# Minibinder variants against a MarR family regulator

The target was a DNA-binding MarR family transcriptional regulator.

Target sequence: MSTTEDPLALESQICFALAVASRSVIAAYRSVLEPLRLTHPQYLVMLALWQHETLPVKRVAEMLRLEPATVSPLIKRLETLGYVSRERSRQDERIVEVSLTAAGRDLRSSAESIPGTMMAKLGMDEAGLRSLHATMTELIAAVDAAESTTIRRASAAGSGDRAGAGDPGVGEPGAVGEPASRGA

Starting binder: DNSDNLKALYAFLLYLTNYEDLVYLADKFYYDNGGKISDEEYREYMKDAEESYNIALSIYEKYFA

Predicted structure:
Amino acid sequence: MSTTEDPLALESQICFALAVASRSVIAAYRSVLEPLRLTHPQYLVMLALWQHETLPVKRVAEMLRLEPATVSPLIKRLETLGYVSRERSRQDERIVEVSLTAAGRDLRSSAESIPGTMMAKLGMDEAGLRSLHATMTELIAAVDAAESTTIRRASAAGSGDRAGAGDPGVGEPGAVGEPASRGA
Amino acid sequence: DNSDNLKALYAFLLYLTNYEDLVYLADKFYYDNGGKISDEEYREYMKDAEESYNIALSIYEKYFA
């Protein structure tokens, strides 16, 4: 473990570490997911549905950080595999809901071993994984906060069709967030 | 603008992952352990992989080309 004194040292760059870790960890899931015959993106969709049973496509997209049009091919493939079904909402035909089938529900029992298998594969215990997850969650929240500040500035600069803007004598366009000045 | 690009980047990488995983599954089940899937099933996996790759390419062309 080294602490670099150079803020620009490559080994200290979180962006580099995240890129390598993301690629490596997702690739490690490949063999672990093989018995379920699922791709990693398909597995993410199943995780959302195992948690909630039925969700609108829009909600699945939000949970996965995707647009609905982008998630739809994954859902369509899972339907072809027999794990989910799609049905239009009775209340609003533009809303498509995704539900587990019996086969999709049953697949969850096969997936229950995945966290333990990944722990063994990565050489991590449960506490280590929880700590890593908490750190990643904080990072995601910080990025979301920065993105929301950018969106508020873009909306405030729009043609003025925003609602609830204060008097034009300089509204506070949400410029002050909690910037994460952690690290360097 | 940056929000759209970040979602597009994630979607692009996600569909490349889906492509890679489908190729892995096809090769694993077709070539390893005595051919657990038929020629037709292998071609279906590869068709799905091609579709995932084309989705990724479509996202790239829309947001990054």

All structures were predicted, and every statement about binding rests on computation, not measurement.

## The surface around target R30 and T39

The first variant carried L6->A/N18->D in binder helix 1. L6 had no persistent target contact, while N18 hydrogen-bonded to target T39 and lay against T39 and P41. Relative to the starting design, the pair raised predicted affinity and was carried forward. D18 kept those contacts and added a salt bridge to target R77. In the shifted pose, binder E51 and S52 also engaged R77, while D48 traded its salt bridge for a backbone hydrogen bond. Added negative charge near this arginine plausibly helped, although neither mutation was tested alone.

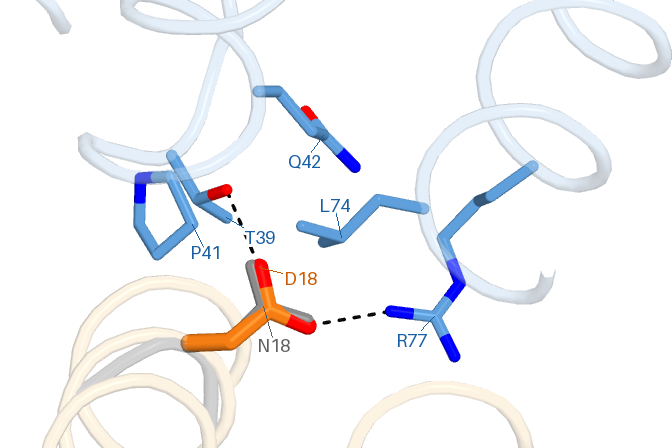
N18->D with target T39, P41 and R77, the old binder overlaid on the new pose (old side chain gray, new orange, target residues blue). Each close-up shows one of several predicted models, with close polar atoms joined by dashes; the description keeps to bonds found in a majority of the models.

Y45->M/Y53->H altered helix 2, where Y45 grazed target R37 and Y53 hydrogen-bonded to the backbone of target V176, G177 and E178. Once these were introduced, the binder was predicted to be neither tighter nor weaker than the best design so far. Neither new residue held a contact, suggesting that the target's probably flexible tail contributed little.

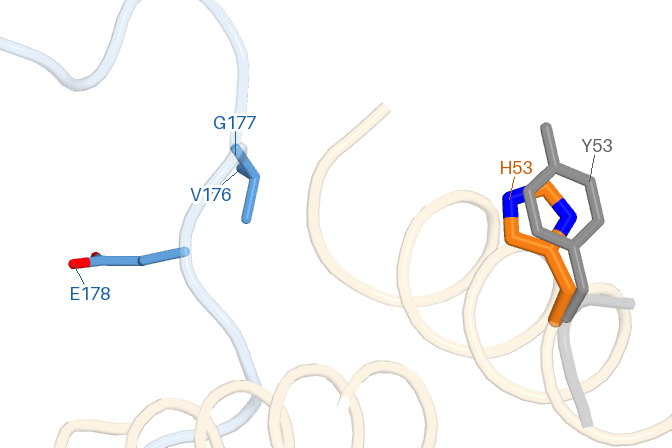
Y53->H with target V176, G177 and E178.

K28->E/F29->K changed the end of helix 1, where both residues touched target E34 and F29 also met R37. Built from the best design so far, this variant was the weaker predicted binder. K29 formed a salt bridge with E34 but sat near the positive R37, the pose moved, and binder Y24 lost its hydrogen bond to E34. With E28 also against the acidic E34, repulsion may have outweighed the new bridge.

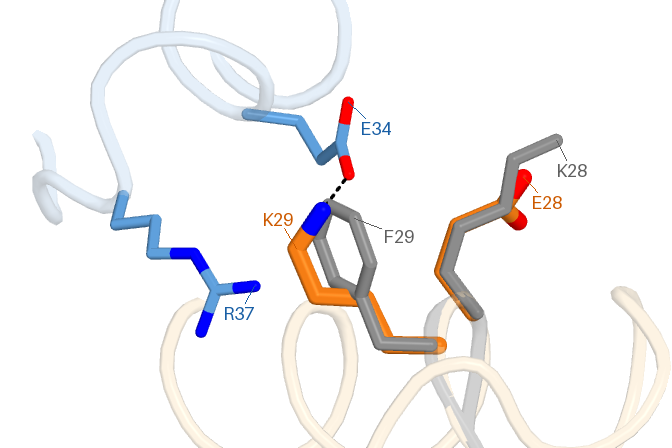
K28->E/F29->K with target E34 and R37.

D21->Y/F29->Q again replaced F29, along with a helix 1 aspartate that formed a salt bridge with target R30, touched T39 and hydrogen-bonded to the H40 backbone. Predicted binding went down sharply. In an altered pose, Y21 lay against target Y29, R30, L33, T39 and H40 and bonded to the I26 and R30 backbone, while Q29 hydrogen-bonded to E34 and R37. These contacts apparently could not replace the charge pair with R30.

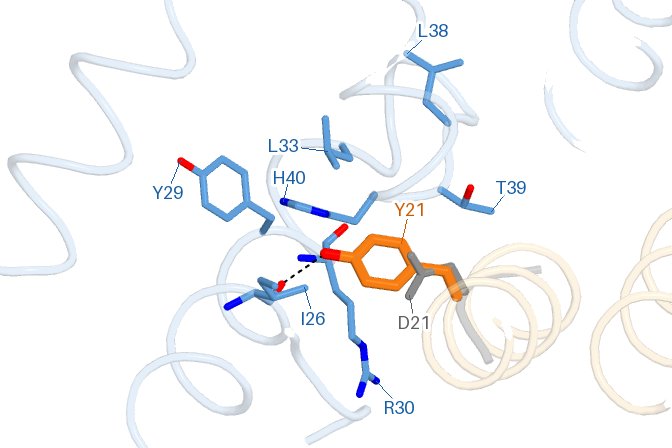
D21->Y with target I26, Y29, R30, L33, T39 and H40.

## The flanks and target R77

Y10->Q/A65->Q replaced a helix 1 tyrosine resting on target R65 and L66, and the terminal alanine, which brushed target V170. The models suggested that the target would find this an essentially unchanged partner. Q10 retained L66 and Q65 made no lasting contact. As the pose shifted, binder K7 and A11 settled against target E67 and T70, but D4 approached the like-charged E67 and D48 lost its backbone bond to R77. Gains and losses may have balanced.

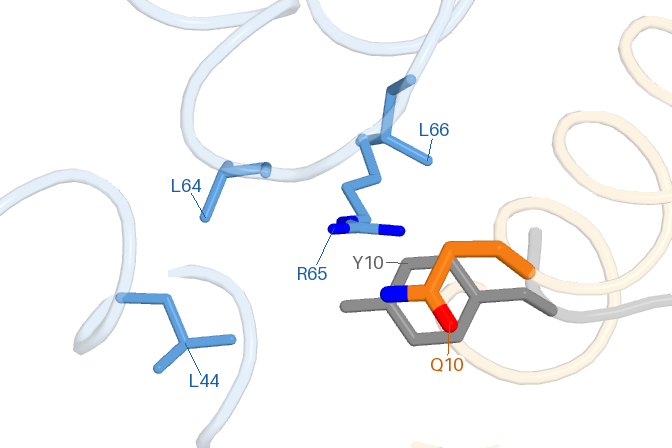
Y10->Q with target L64, R65 and L66.

F29->Y/D48->E added a hydroxyl to the ring facing target E34 and R37 and lengthened the helix 2 residue touching target R77. The effect on predicted binding was detrimental. Binder Y29 hydrogen-bonded to the E34 backbone and E48 formed a salt bridge with R77, but the pose changed and binder D18, E51 and S52 lost their bonds to that arginine. The longer acid may have disrupted their shared hold.

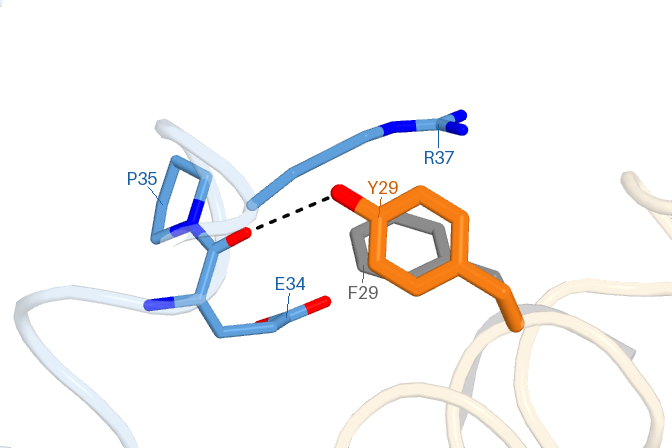
F29->Y with target E34, P35 and R37.

F12->Q/A65->E changed a helix 1 residue with no regular target contact and the alanine near target V170. Against the best design so far, the pair greatly lowered predicted affinity, and no reliable complex could be modelled. The interface contacts did not explain this. F12 may have supported the binder's own fold, although a cost from E65 could not be excluded.

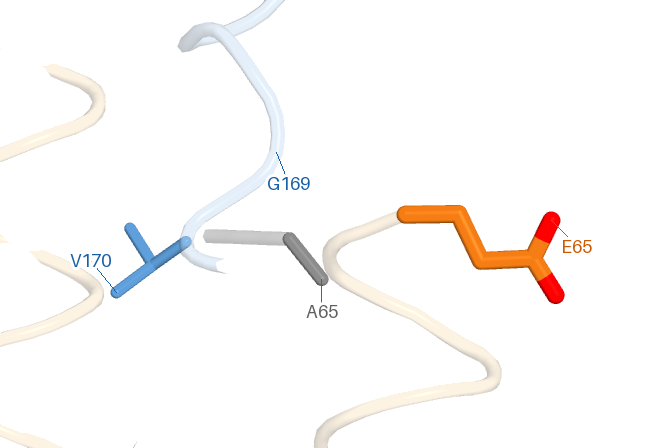
A65->E with target G169 and V170, the variant overlaid on the earlier design's pose.

L22->Y/Y42->M replaced a helix 1 leucine against target T39 and a helix 2 tyrosine that skimmed target G183 and A184. With these in place, the design became a weaker predicted binder. Y22 reached target Q42 and R77 with hydrogen bonds, and M42 had no stable contact. However, the binder moved, F29 left target E34 and R37, and Y24 lost its bond to E34. The larger ring may have levered that end of the helix away.

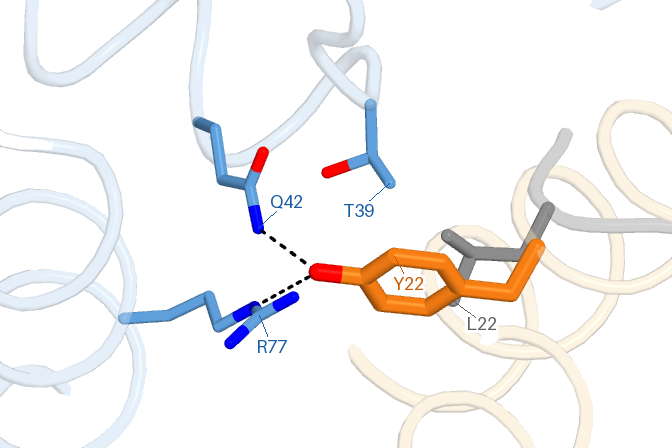
L22->Y with target T39, Q42 and R77.

## Target E34, P41 and P73

F29->Y/Y45->A changed the phenylalanine against target E34 and R37 and the tyrosine at the edge of R37. This variant was predicted to be neither stronger nor weaker than the best design so far. Binder Y29 again bonded to the E34 backbone and touched R37, L25 gained target L38, and A45 made no lasting contact. Tyrosine thus seemed tolerable at 29, pointing to D48->E as the likelier cause of the earlier loss.

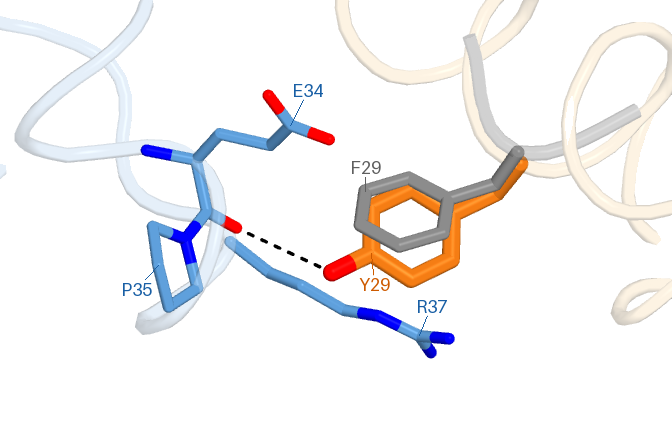
F29->Y with target E34, P35 and R37.

K28->Y/D32->N replaced the lysine against target E34 and a loop residue without a persistent contact. Predicted binding stayed put. Y28 lay against E34 and hydrogen-bonded to it, while N32 remained unengaged, so position 28 appeared not to need a positive charge.

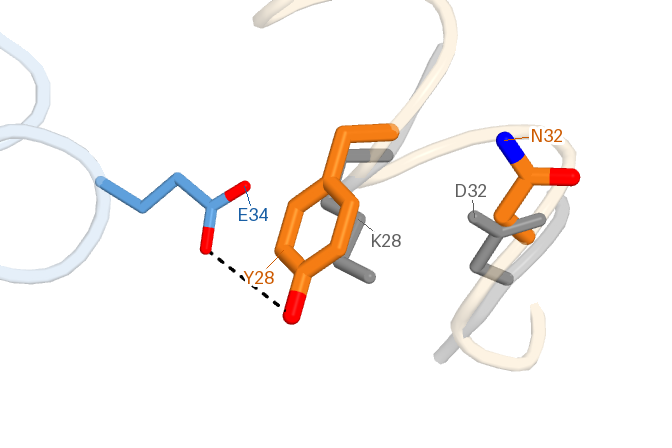
K28->Y/D32->N with target E34.

L14->A/D48->E shortened the helix 1 leucine covering target P41 and L66 and extended the aspartate beside target R77. The target was expected to find this a much looser partner. A14 scarcely reached P41, binder D18 lost P41 as the pose shifted, and E48 touched R77 without a salt bridge. The drop exceeded that of the other E48 variant, suggesting an added cost from lost hydrophobic packing.

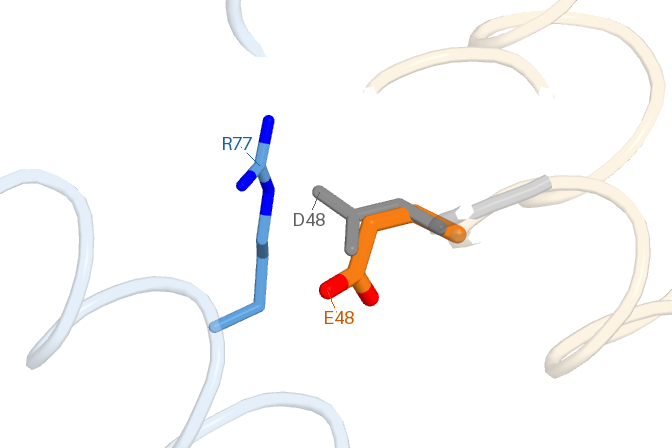
D48->E with target R77.

D21->Y/I55->A removed the aspartate paired with target R30 and the helix 2 isoleucine resting on target P73. The effect on computed binding was strongly detrimental, and no dependable pose emerged. Both Y21 variants had fared very poorly, implicating that mutation, although the lost P73 contact may have contributed.

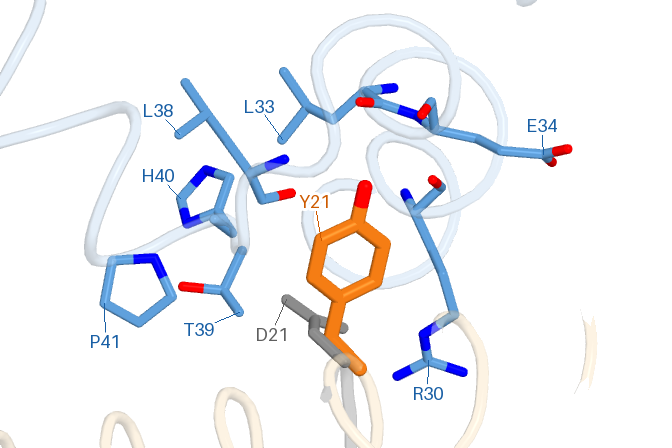
D21->Y with target R30, T39 and H40, the variant overlaid on the earlier design's pose.

## Along binder helix 1

Y19->F/A65->H changed residues facing the target's tail, Y19 touching P179 and A65 brushing V170. The pair kept predicted affinity at the level of the best design so far. Neither replacement held a contact, while binder Y10 gained a hydrogen bond to the target L64 backbone. The tail again seemed dispensable.

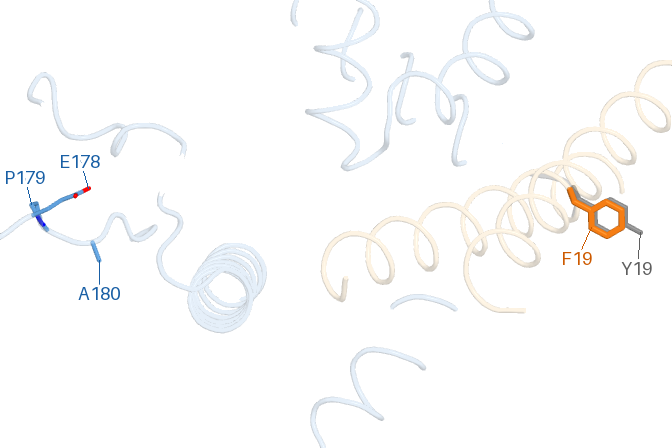
Y19->F with target E178, P179 and A180.

L13->E/F29->L replaced a leucine with no consistent target contact and the ring against target E34 and R37. Once these were introduced, the design became a tighter predicted binder and took over as the best design so far. E13 made no persistent contact, and L29 touched only R37. The contacts did not explain the gain. Leucine may have fitted the arginine's aliphatic stem better, or E13 may have acted indirectly.

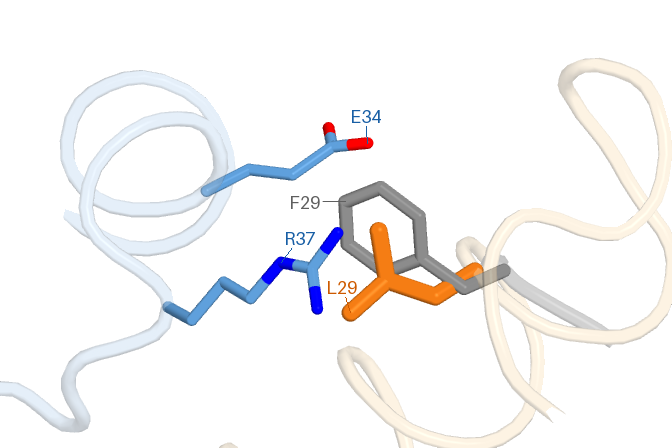
F29->L with target E34 and R37.

S3->A/K36->A trimmed a helix 1 serine grazing target E147 and a loop lysine grazing target R37. Built on the design carrying E13 and L29, this variant was predicted to be neither stronger nor weaker. Both alanines remained in marginal contact, consistent with peripheral roles.

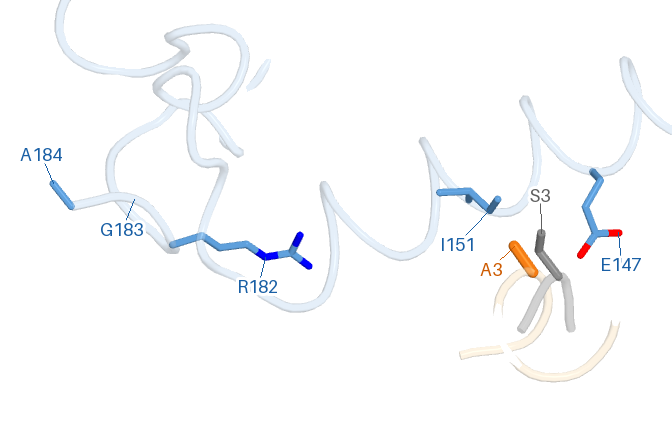
S3->A with target E147 and I151.

Y15->M/T17->I replaced a tyrosine that lay on target T70, P73 and L74 and bonded to the T70 backbone, and a threonine against target P41. Modelled binding held level. M15 kept T70 and L74 but lost P73 and the hydrogen bond, while I17 touched P41 and I26. Binder D18 gained target L74, and Y10 bonded to the L64 backbone. These additions may have offset the losses.

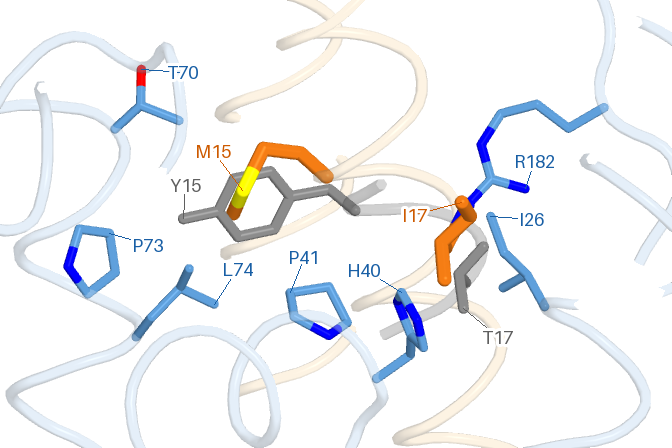
Y15->M/T17->I with target I26, P41, T70, P73 and L74.

K7->H/Y15->M paired the same tyrosine mutation with replacement of the lysine that formed a salt bridge to target E67. The target was again expected to find an unchanged partner. H7 only brushed target R65, while M15, Y10 and D18 behaved as in the preceding variant. Neither the E67 bridge nor the tyrosine hydroxyl appeared essential.

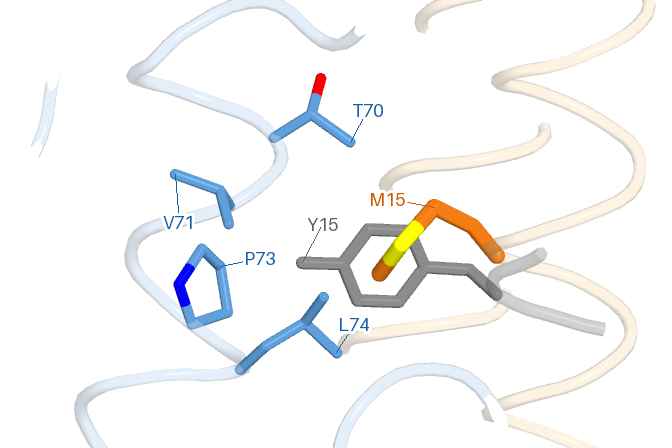
Y15->M with target T70, V71, P73 and L74.

## The interface as a whole

The best design overall carried L6->A/L13->E/N18->D/F29->L. It was predicted to bind far better than the starting design, with a confidently modelled interface. In that model, target R77 formed its salt bridge with binder D48 rather than D18, so the exact pairing there remained uncertain.

Final binder: DNSDNAKALYAFELYLTDYEDLVYLADKLYYDNGGKISDEEYREYMKDAEESYNIALSIYEKYFA

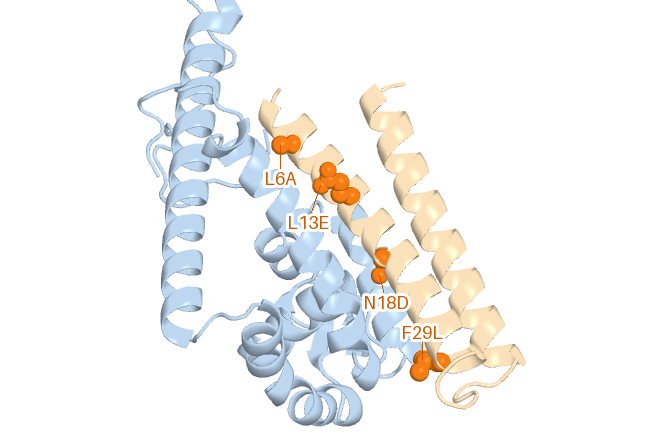
The final complex, with the target pale blue, the binder pale orange and side chains differing from the start as orange spheres.

The predictions favored acidic binder residues facing the target's arginines: D21 and E20 at R30, and the short D48 near R77, with D18 hydrogen-bonding to T39. They also favored nonpolar packing, with binder L14 on target P41, L22 on T39, L25 and L29 near R37, and I55 on P73. Tyrosine or methionine at 15 suited target T70 and L74. Binder positions 7, 10 and 28, and those facing the target's tail, were mostly permissive.

Because mutations came in pairs, the cautions are inferences. The predictions argued against tyrosine at 21 or 22, glutamate at 48, a shortened side chain at 14, and like charges placed beside target E34 and R37. They also favored keeping F12, even though it had no steady role at the interface.